Reshaping a minibinder for TusD

The target is the sulfurtransferase complex subunit TusD from Alphaproteobacteria.

Target sequence: MKFALLVNDAPFSRQAAATALAFARAVLERGHEVTQVFFYFDGVLNANRLAVPAADGVDLAAEWSSLAANDHVDLVVCAVAGRRRGQREANLTPGFRLSGLGQLAEAIMLADRLVTFGG

Starting binder sequence: NKLVIIAAVDEDEDEAELAREIREFAEEILPERGSDAEVGAVLPVPRSERTDEFVRRVRRAFQ

This is the structural model for those sequences.
Amino acid sequence: MKFALLVNDAPFSRQAAATALAFARAVLERGHEVTQVFFYFDGVLNANRLAVPAADGVDLAAEWSSLAANDHVDLVVCAVAGRRRGQREANLTPGFRLSGLGQLAEAIMLADRLVTFGG
Amino acid sequence: NKLVIIAAVDEDEDEAELAREIREFAEEILPERGSDAEVGAVLPVPRSERTDEFVRRVRRAFQ
């Protein structure tokens, strides 16, 4: 089963980003696919390599980077939403890529499930 | 916090059964990972071969 995830919240504002990561790992452990995680609105801030980790010491950006490297999950950050929030190529965490809403549309088309977190 | 799940459904699938299955799946895995998130909605959306039509159906389901 193919899952696409949409993450709308920053890693520091609510638990939505951490929940999305946990969901992605559980999906993969059950033998399903996570074909794309798309970061929109404040969710683009999950890709900021300059951000200080949450107070509990969990570095969500590093966890996302590991998913991209080890599980080949496509991590797409909305460039327009990123530009509005200071998220650009220069401060992008390894494993994320900047693109547009067309990538989300394609991911929705190819997926069996779209799961949205935050907003 | 709540998740919203869009489930792409084929013509021969039972929408109510599919919605129940994906809700149960999500409610099983989230507590295993220590999340207190809940499934707020499961929105079945008919699959289309046309990307623009399917995206439009998905947007409508969020209304």
């Amino acid at each position: 089963m193919k899952f696409a995830l949409l993450v709308n919240d920053a890693p520091f504002s609510r638990q939505a980003a951490a929940t999305a990561l946990a969901f992605a790992r559980a999906v993969l452990e059950r033998g399903h696919e996570v074909t794309q995680v798309f970061f929109y609105f404040d969710g683009v801030l999950n890709a900021n390599r300059l951000a200080v980790p949450a107070a509990d010491g969990v570095d969500l950006a590093a966890e996302w980077s590991s998913l991209a490297a080890n599980d080949h999950v496509d991590l797409v950050v909305c460039a327009v939403a990123g530009r509005r929030r200071g998220q650009r190529e220069a401060n992008l965490t390894p494993g994320f890529r900047l693109s547009g809403l067309g990538q989300l549309a394609e991911a929705i088309m190819l997926a069996d499930r779209l799961v949205t977190f935050g907003g | 916090n709540k998740l919203v799940i869009i489930a792409a459904v084929d013509e021969d699938e039972d929408e109510a059964e599919l919605a129940r299955e994906i809700r149960e799946f999500a409610e099983e895995i989230l507590p295993e990972r220590g999340s207190d998130a809940e499934v707020g909605a499961v929105l079945p959306v008919p699959r289309s071969e046309r990307t623009d039509e399917f995206v439009r159906r998905v947007r409508r389901a969020f209304q």

All structures and binding outcomes described here are computed predictions, not measurements.

What does I6A do in the first strand of the starting binder, our initial reference? It is predicted to weaken binding. I6 forms a backbone hydrogen bond with target L114 and rests against that residue, while the alanine design cannot be placed reliably. Alanine can make the same backbone bond, so the missing side-chain bulk is the likelier cause.

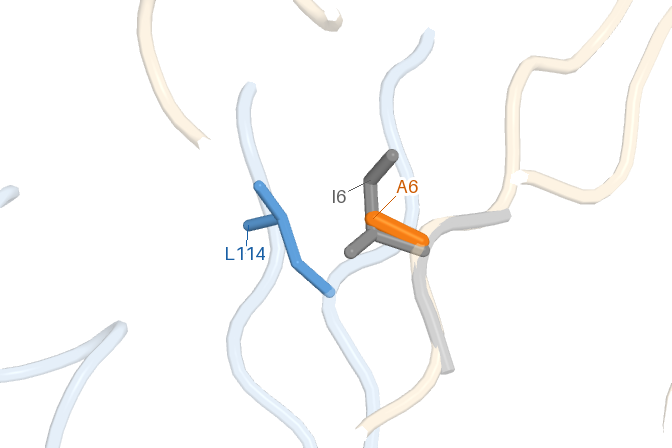
Binder substitution I6A beside target L114, with the old side chain gray, the new one orange and target residues blue. In every panel, a dashed line is a polar contact in that particular model; the text follows the consensus of the predictions, so the two can differ.

How does F54I fare in the binder's second helix? It scores below the reference. The phenylalanine lies against target I108 and M109. Isoleucine may fit this patch less well, though its design has no dependable pose to inspect.

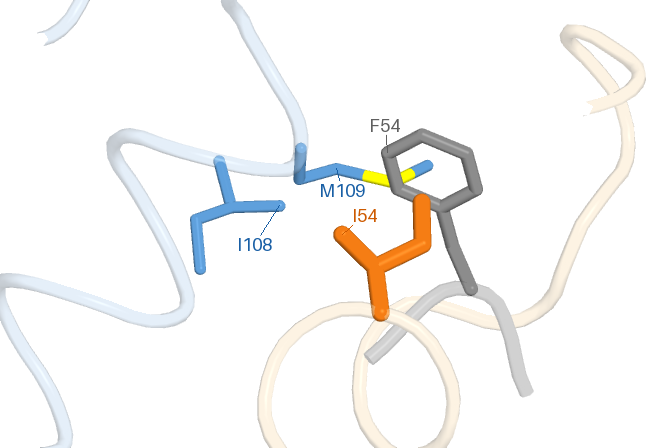
F54I, overlaid on the reference pose, with target I108 and M109.

What about F25R in the binder's first helix? This is expected to hurt. F25 touches target F3, V27, R30 and H32, and with arginine the binding mode becomes uncertain. A positive charge next to target R30 is a plausible culprit.

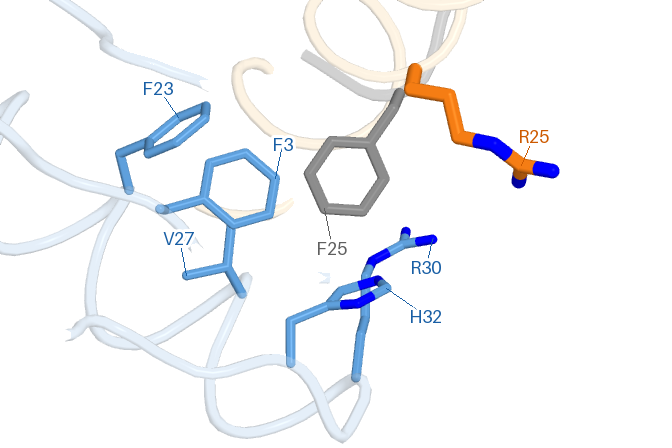
F25R with target F3, F23, V27, R30 and H32.

Further along that helix, what comes of R33I? It is predicted to stabilize the complex and becomes the reference. Arginine contacts target A22, R25 and A26 and forms a salt bridge with target E29, whereas isoleucine settles against target A22 and F23. That hydrophobic fit apparently outweighs losing both the bridge and a contact between binder L18 and target R113.

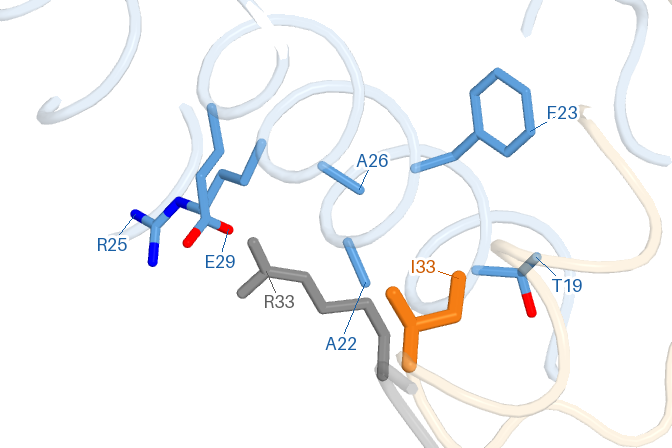
R33I with target T19, A22, F23, R25, A26 and E29.

What happens when I6P, L18V and V58L arrive together? The design scores far below the reference and has no trustworthy pose. Beforehand, binder L18 only grazes target R113, V58 meets target I108, and I6 pairs with the backbone of target L114. Proline lacks the amide hydrogen used in strand pairing, making it the natural suspect, but its effect is not isolated.

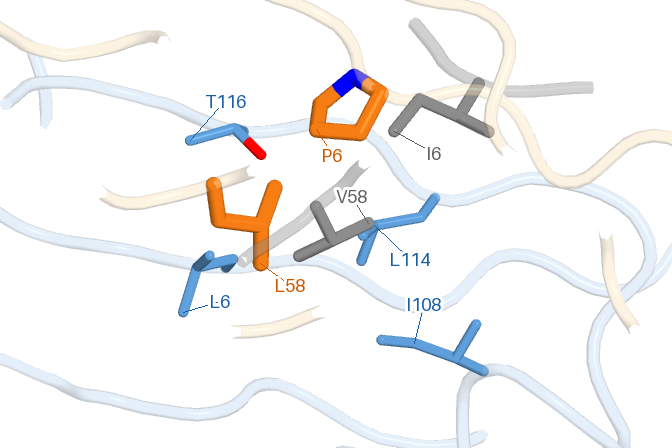
I6P and V58L with target L6, I108, L114 and T116.

Does F62Y, near the binder's C terminus, make a difference? Predicted binding is about the same, so F62 stays. Tyrosine keeps the contacts with target F41 and T116 and adds a hydrogen bond to T116, but loses target L6. The gain and loss may cancel.

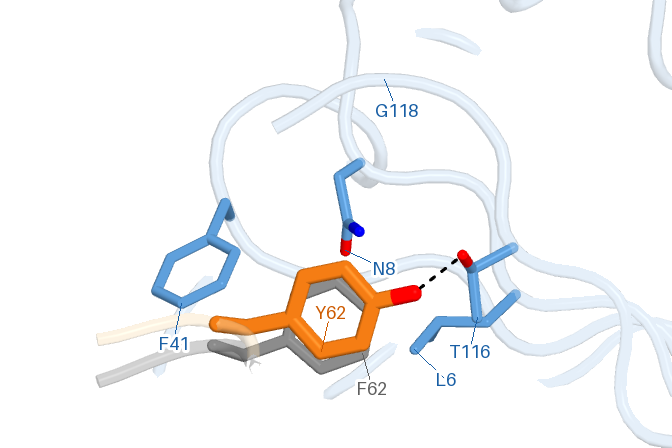
F62Y with target L6, N8, F41, T116 and G118.

How does a binder loop take S35N? The design is predicted to bind more weakly. Both side chains hydrogen bond to target T19, but other contacts shift: binder I33 gains target T19, E28 loses its salt bridge to target R30, and V58 leaves target I108. Accommodating the longer asparagine may nudge the whole binder.

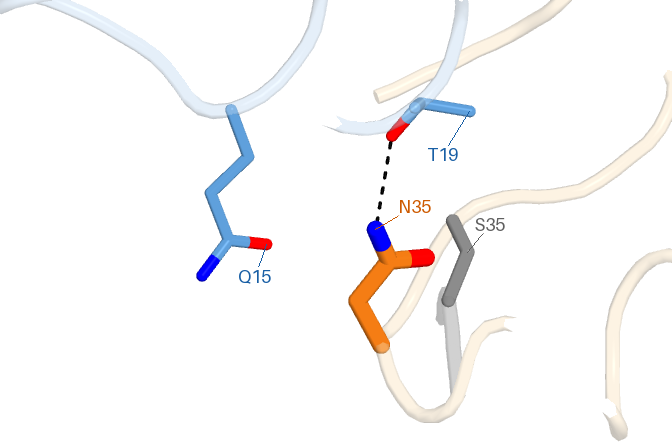
S35N with target Q15 and T19.

What does F25E bring to the first helix? It is predicted to strengthen binding and is carried forward. Glutamate trades the ring's packing for a salt bridge with target R30 and a hydrogen bond to target H32. Together with the arginine result, this suggests that the site rewards complementary charge.

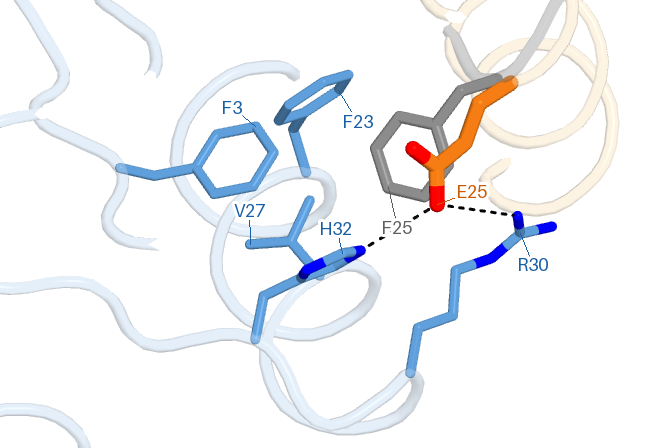
F25E with target F3, F23, V27, R30 and H32.

What is the effect of T51L in the second helix? It is predicted to destabilize the complex, so the reference stands. Threonine only brushes target M109, while leucine makes fuller contact with target A105 and M109. These contacts do not explain the decline.

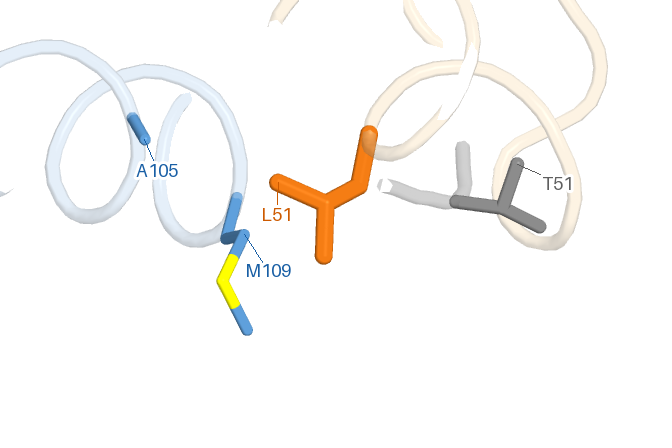
T51L with target A105 and M109.

How do I22Q and A26V work as a pair? They are expected to hurt badly. In the reference, binder I22 leans on target R113 and binder A26 just reaches target F23. The new design cannot be positioned with confidence. Valine might crowd its neighbors or glutamine might fit poorly, but the two effects cannot be separated.

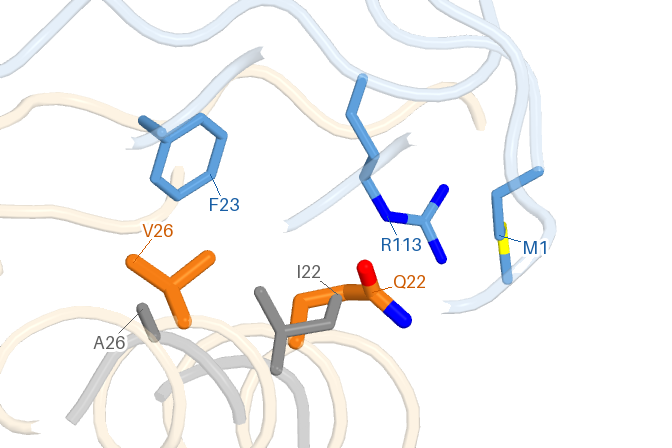
I22Q and A26V with target M1, F23 and R113.

What if the substitution is F62L? This design scores below the reference. Leucine still meets target L6 and F41 but no longer reaches target T116. Since tyrosine is tolerated, the reach of an aromatic ring seems useful here.

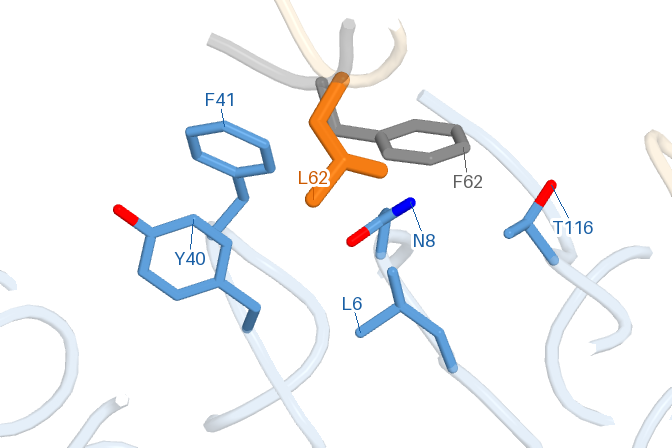
F62L with target L6, N8, Y40, F41 and T116.

Where do E15P and I22T lead? The pair is predicted to bind more tightly and gives the new reference. Binder T22 hydrogen bonds to target R113, replacing isoleucine's nonpolar contact with one suited to arginine's polar groups. Binder position 15 has no consistent target contact before or after, though proline could affect the helix itself, so neither substitution earns sole credit.

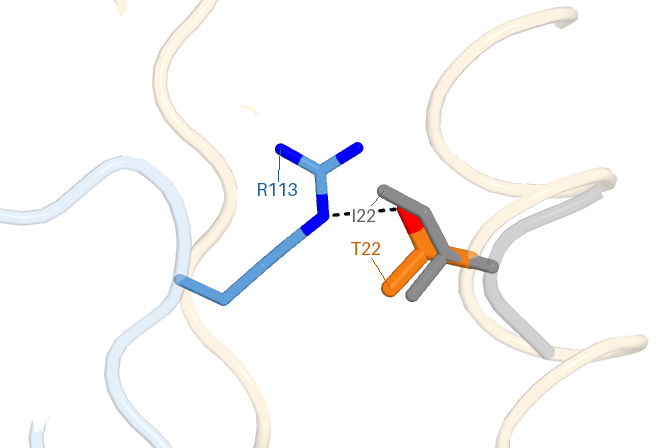
I22T with target R113.

What follows from combining A8I, T51L and F54V? The design scores above the reference, and all three are kept. Binder I8 preserves alanine's backbone bond and contact with target D112 while extending to target I108 and A111. Binder L51 sits against target L101, L104 and A105, where threonine only skimmed target M109. Binder V54 lightly touches target I108 and L114, giving up the ring's firmer contact with I108.

Elsewhere, binder L18 and T22 gain packing against target R113, and binder R47 bonds to the backbone of target M109. Binder A7, V55 and V58 lose their respective contacts with target R113, A105 and I108. Since T51L alone is expected to hurt, the three may repack this hydrophobic surface cooperatively, with the smaller valine making room for the larger pair.

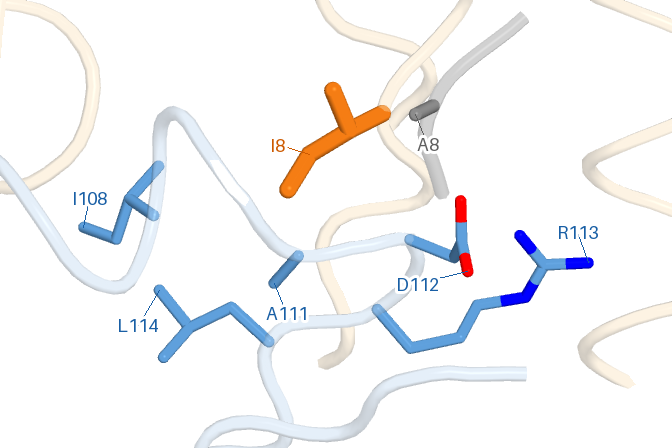
A8I with target I108, A111, D112, R113 and L114.

How does the binder respond to I6S with L51D? Binding is predicted to weaken, and neither is kept. Serine retains the backbone bond to target L114 but loses the packing. Aspartate abandons target L101, L104 and A105 for a faint contact with target M109. Binder I8 also loses target I108 and A111, and T22 its packing with target R113. New contacts from binder A7, E25 and I29 apparently cannot offset placing polar groups at two hydrophobic sites.

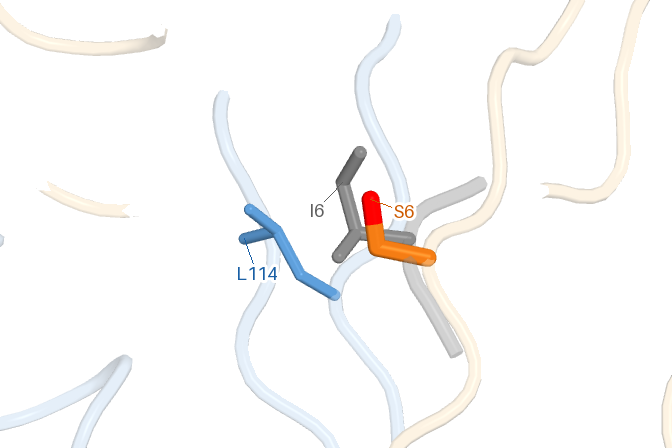
I6S with target L114.

What does V55L change in the second helix? It is expected to help and joins the reference. Valine has no lasting target contact at this stage, while leucine just reaches target L6 and L104. The longer side chain may fill a little hydrophobic space, although such light contacts offer only a partial explanation.

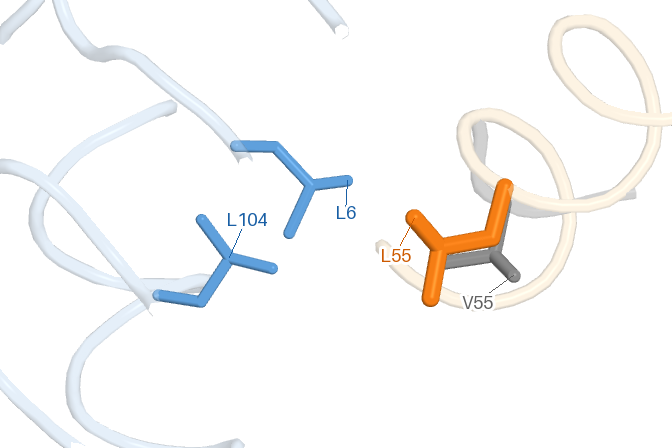
V55L with target L6 and L104.

What results from I8A, E17A and R47F together? They are predicted to destabilize the complex greatly and are not kept. Binder A8 holds on to target D112 but loses target I108 and A111. Phenylalanine cannot reproduce binder R47's salt bridge to target D112 or its hydrogen bonds to the backbone of target M109 and A111, and merely grazes the latter two. Binder position 17 makes no regular contact either way.

Binder L51 also loses target L101 and L104, and T22 its packing with target R113, while binder V4, A7 and R50 gain contacts. Positions 8 and 47 probably account for the decline, in unknown shares.

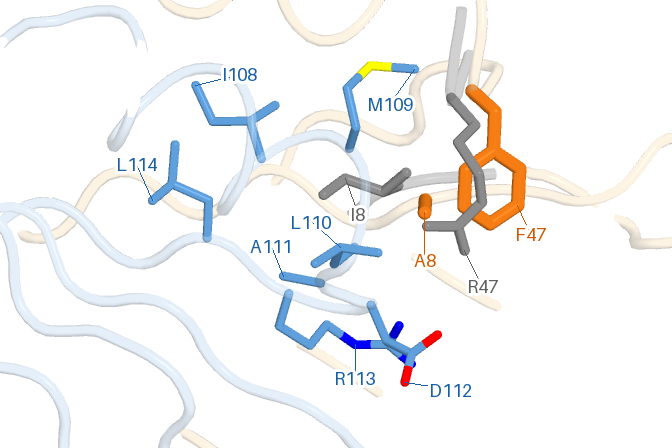
I8A and R47F with target I108, M109, A111, D112 and their neighbors.

The best design overall is the reference reached with V55L. It carries A8I, E15P, I22T, F25E, R33I, T51L, F54V and V55L, scores far above the starting binder, and has a confidently predicted interface.

Final binder sequence: NKLVIIAIVDEDEDPAELARETREEAEEILPEIGSDAEVGAVLPVPRSERLDEVLRRVRRAFQ

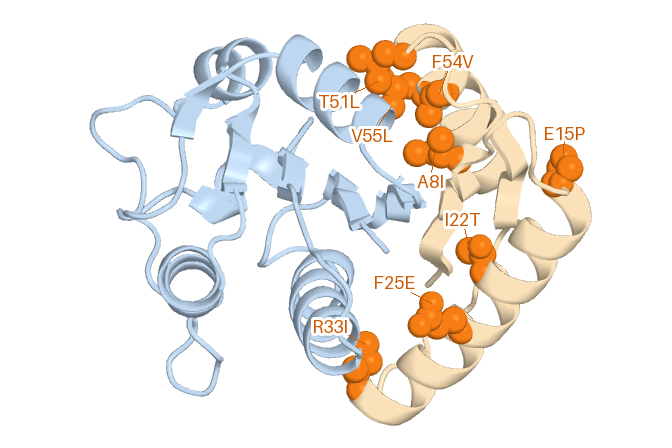
The final complex, with the target pale blue, the binder pale orange and side chains that differ from the start as orange spheres.

The predictions favor a binder strand whose positions 4, 6 and 8 pair with the backbone of target T116, L114 and D112, with isoleucines at 6 and 8 adding hydrophobic contact. Along the binder's first helix, they favor glutamate at 25, joining binder E28 and E32 around target R30, and isoleucine at 33, joining binder L3, I29 and L30 around target F23. Threonine at binder 22 appears to suit target R113, though it arrives only alongside proline at 15.

In the binder's loops, the preferred designs keep serine at 35 and an arginine at 47 that can reach target D112 and the nearby backbone. The second helix does best with fitted hydrophobic side chains: leucine at 51 when accompanied by I8 and V54, leucine at 55, and an aromatic ring at 62. The predictions argue against a positive charge at binder 25 and a small side chain at 6. Less directly, from combined substitutions, they discourage proline in the pairing strand, aspartate at 51, glutamine at 22 with valine at 26, and removing I8 and R47 together.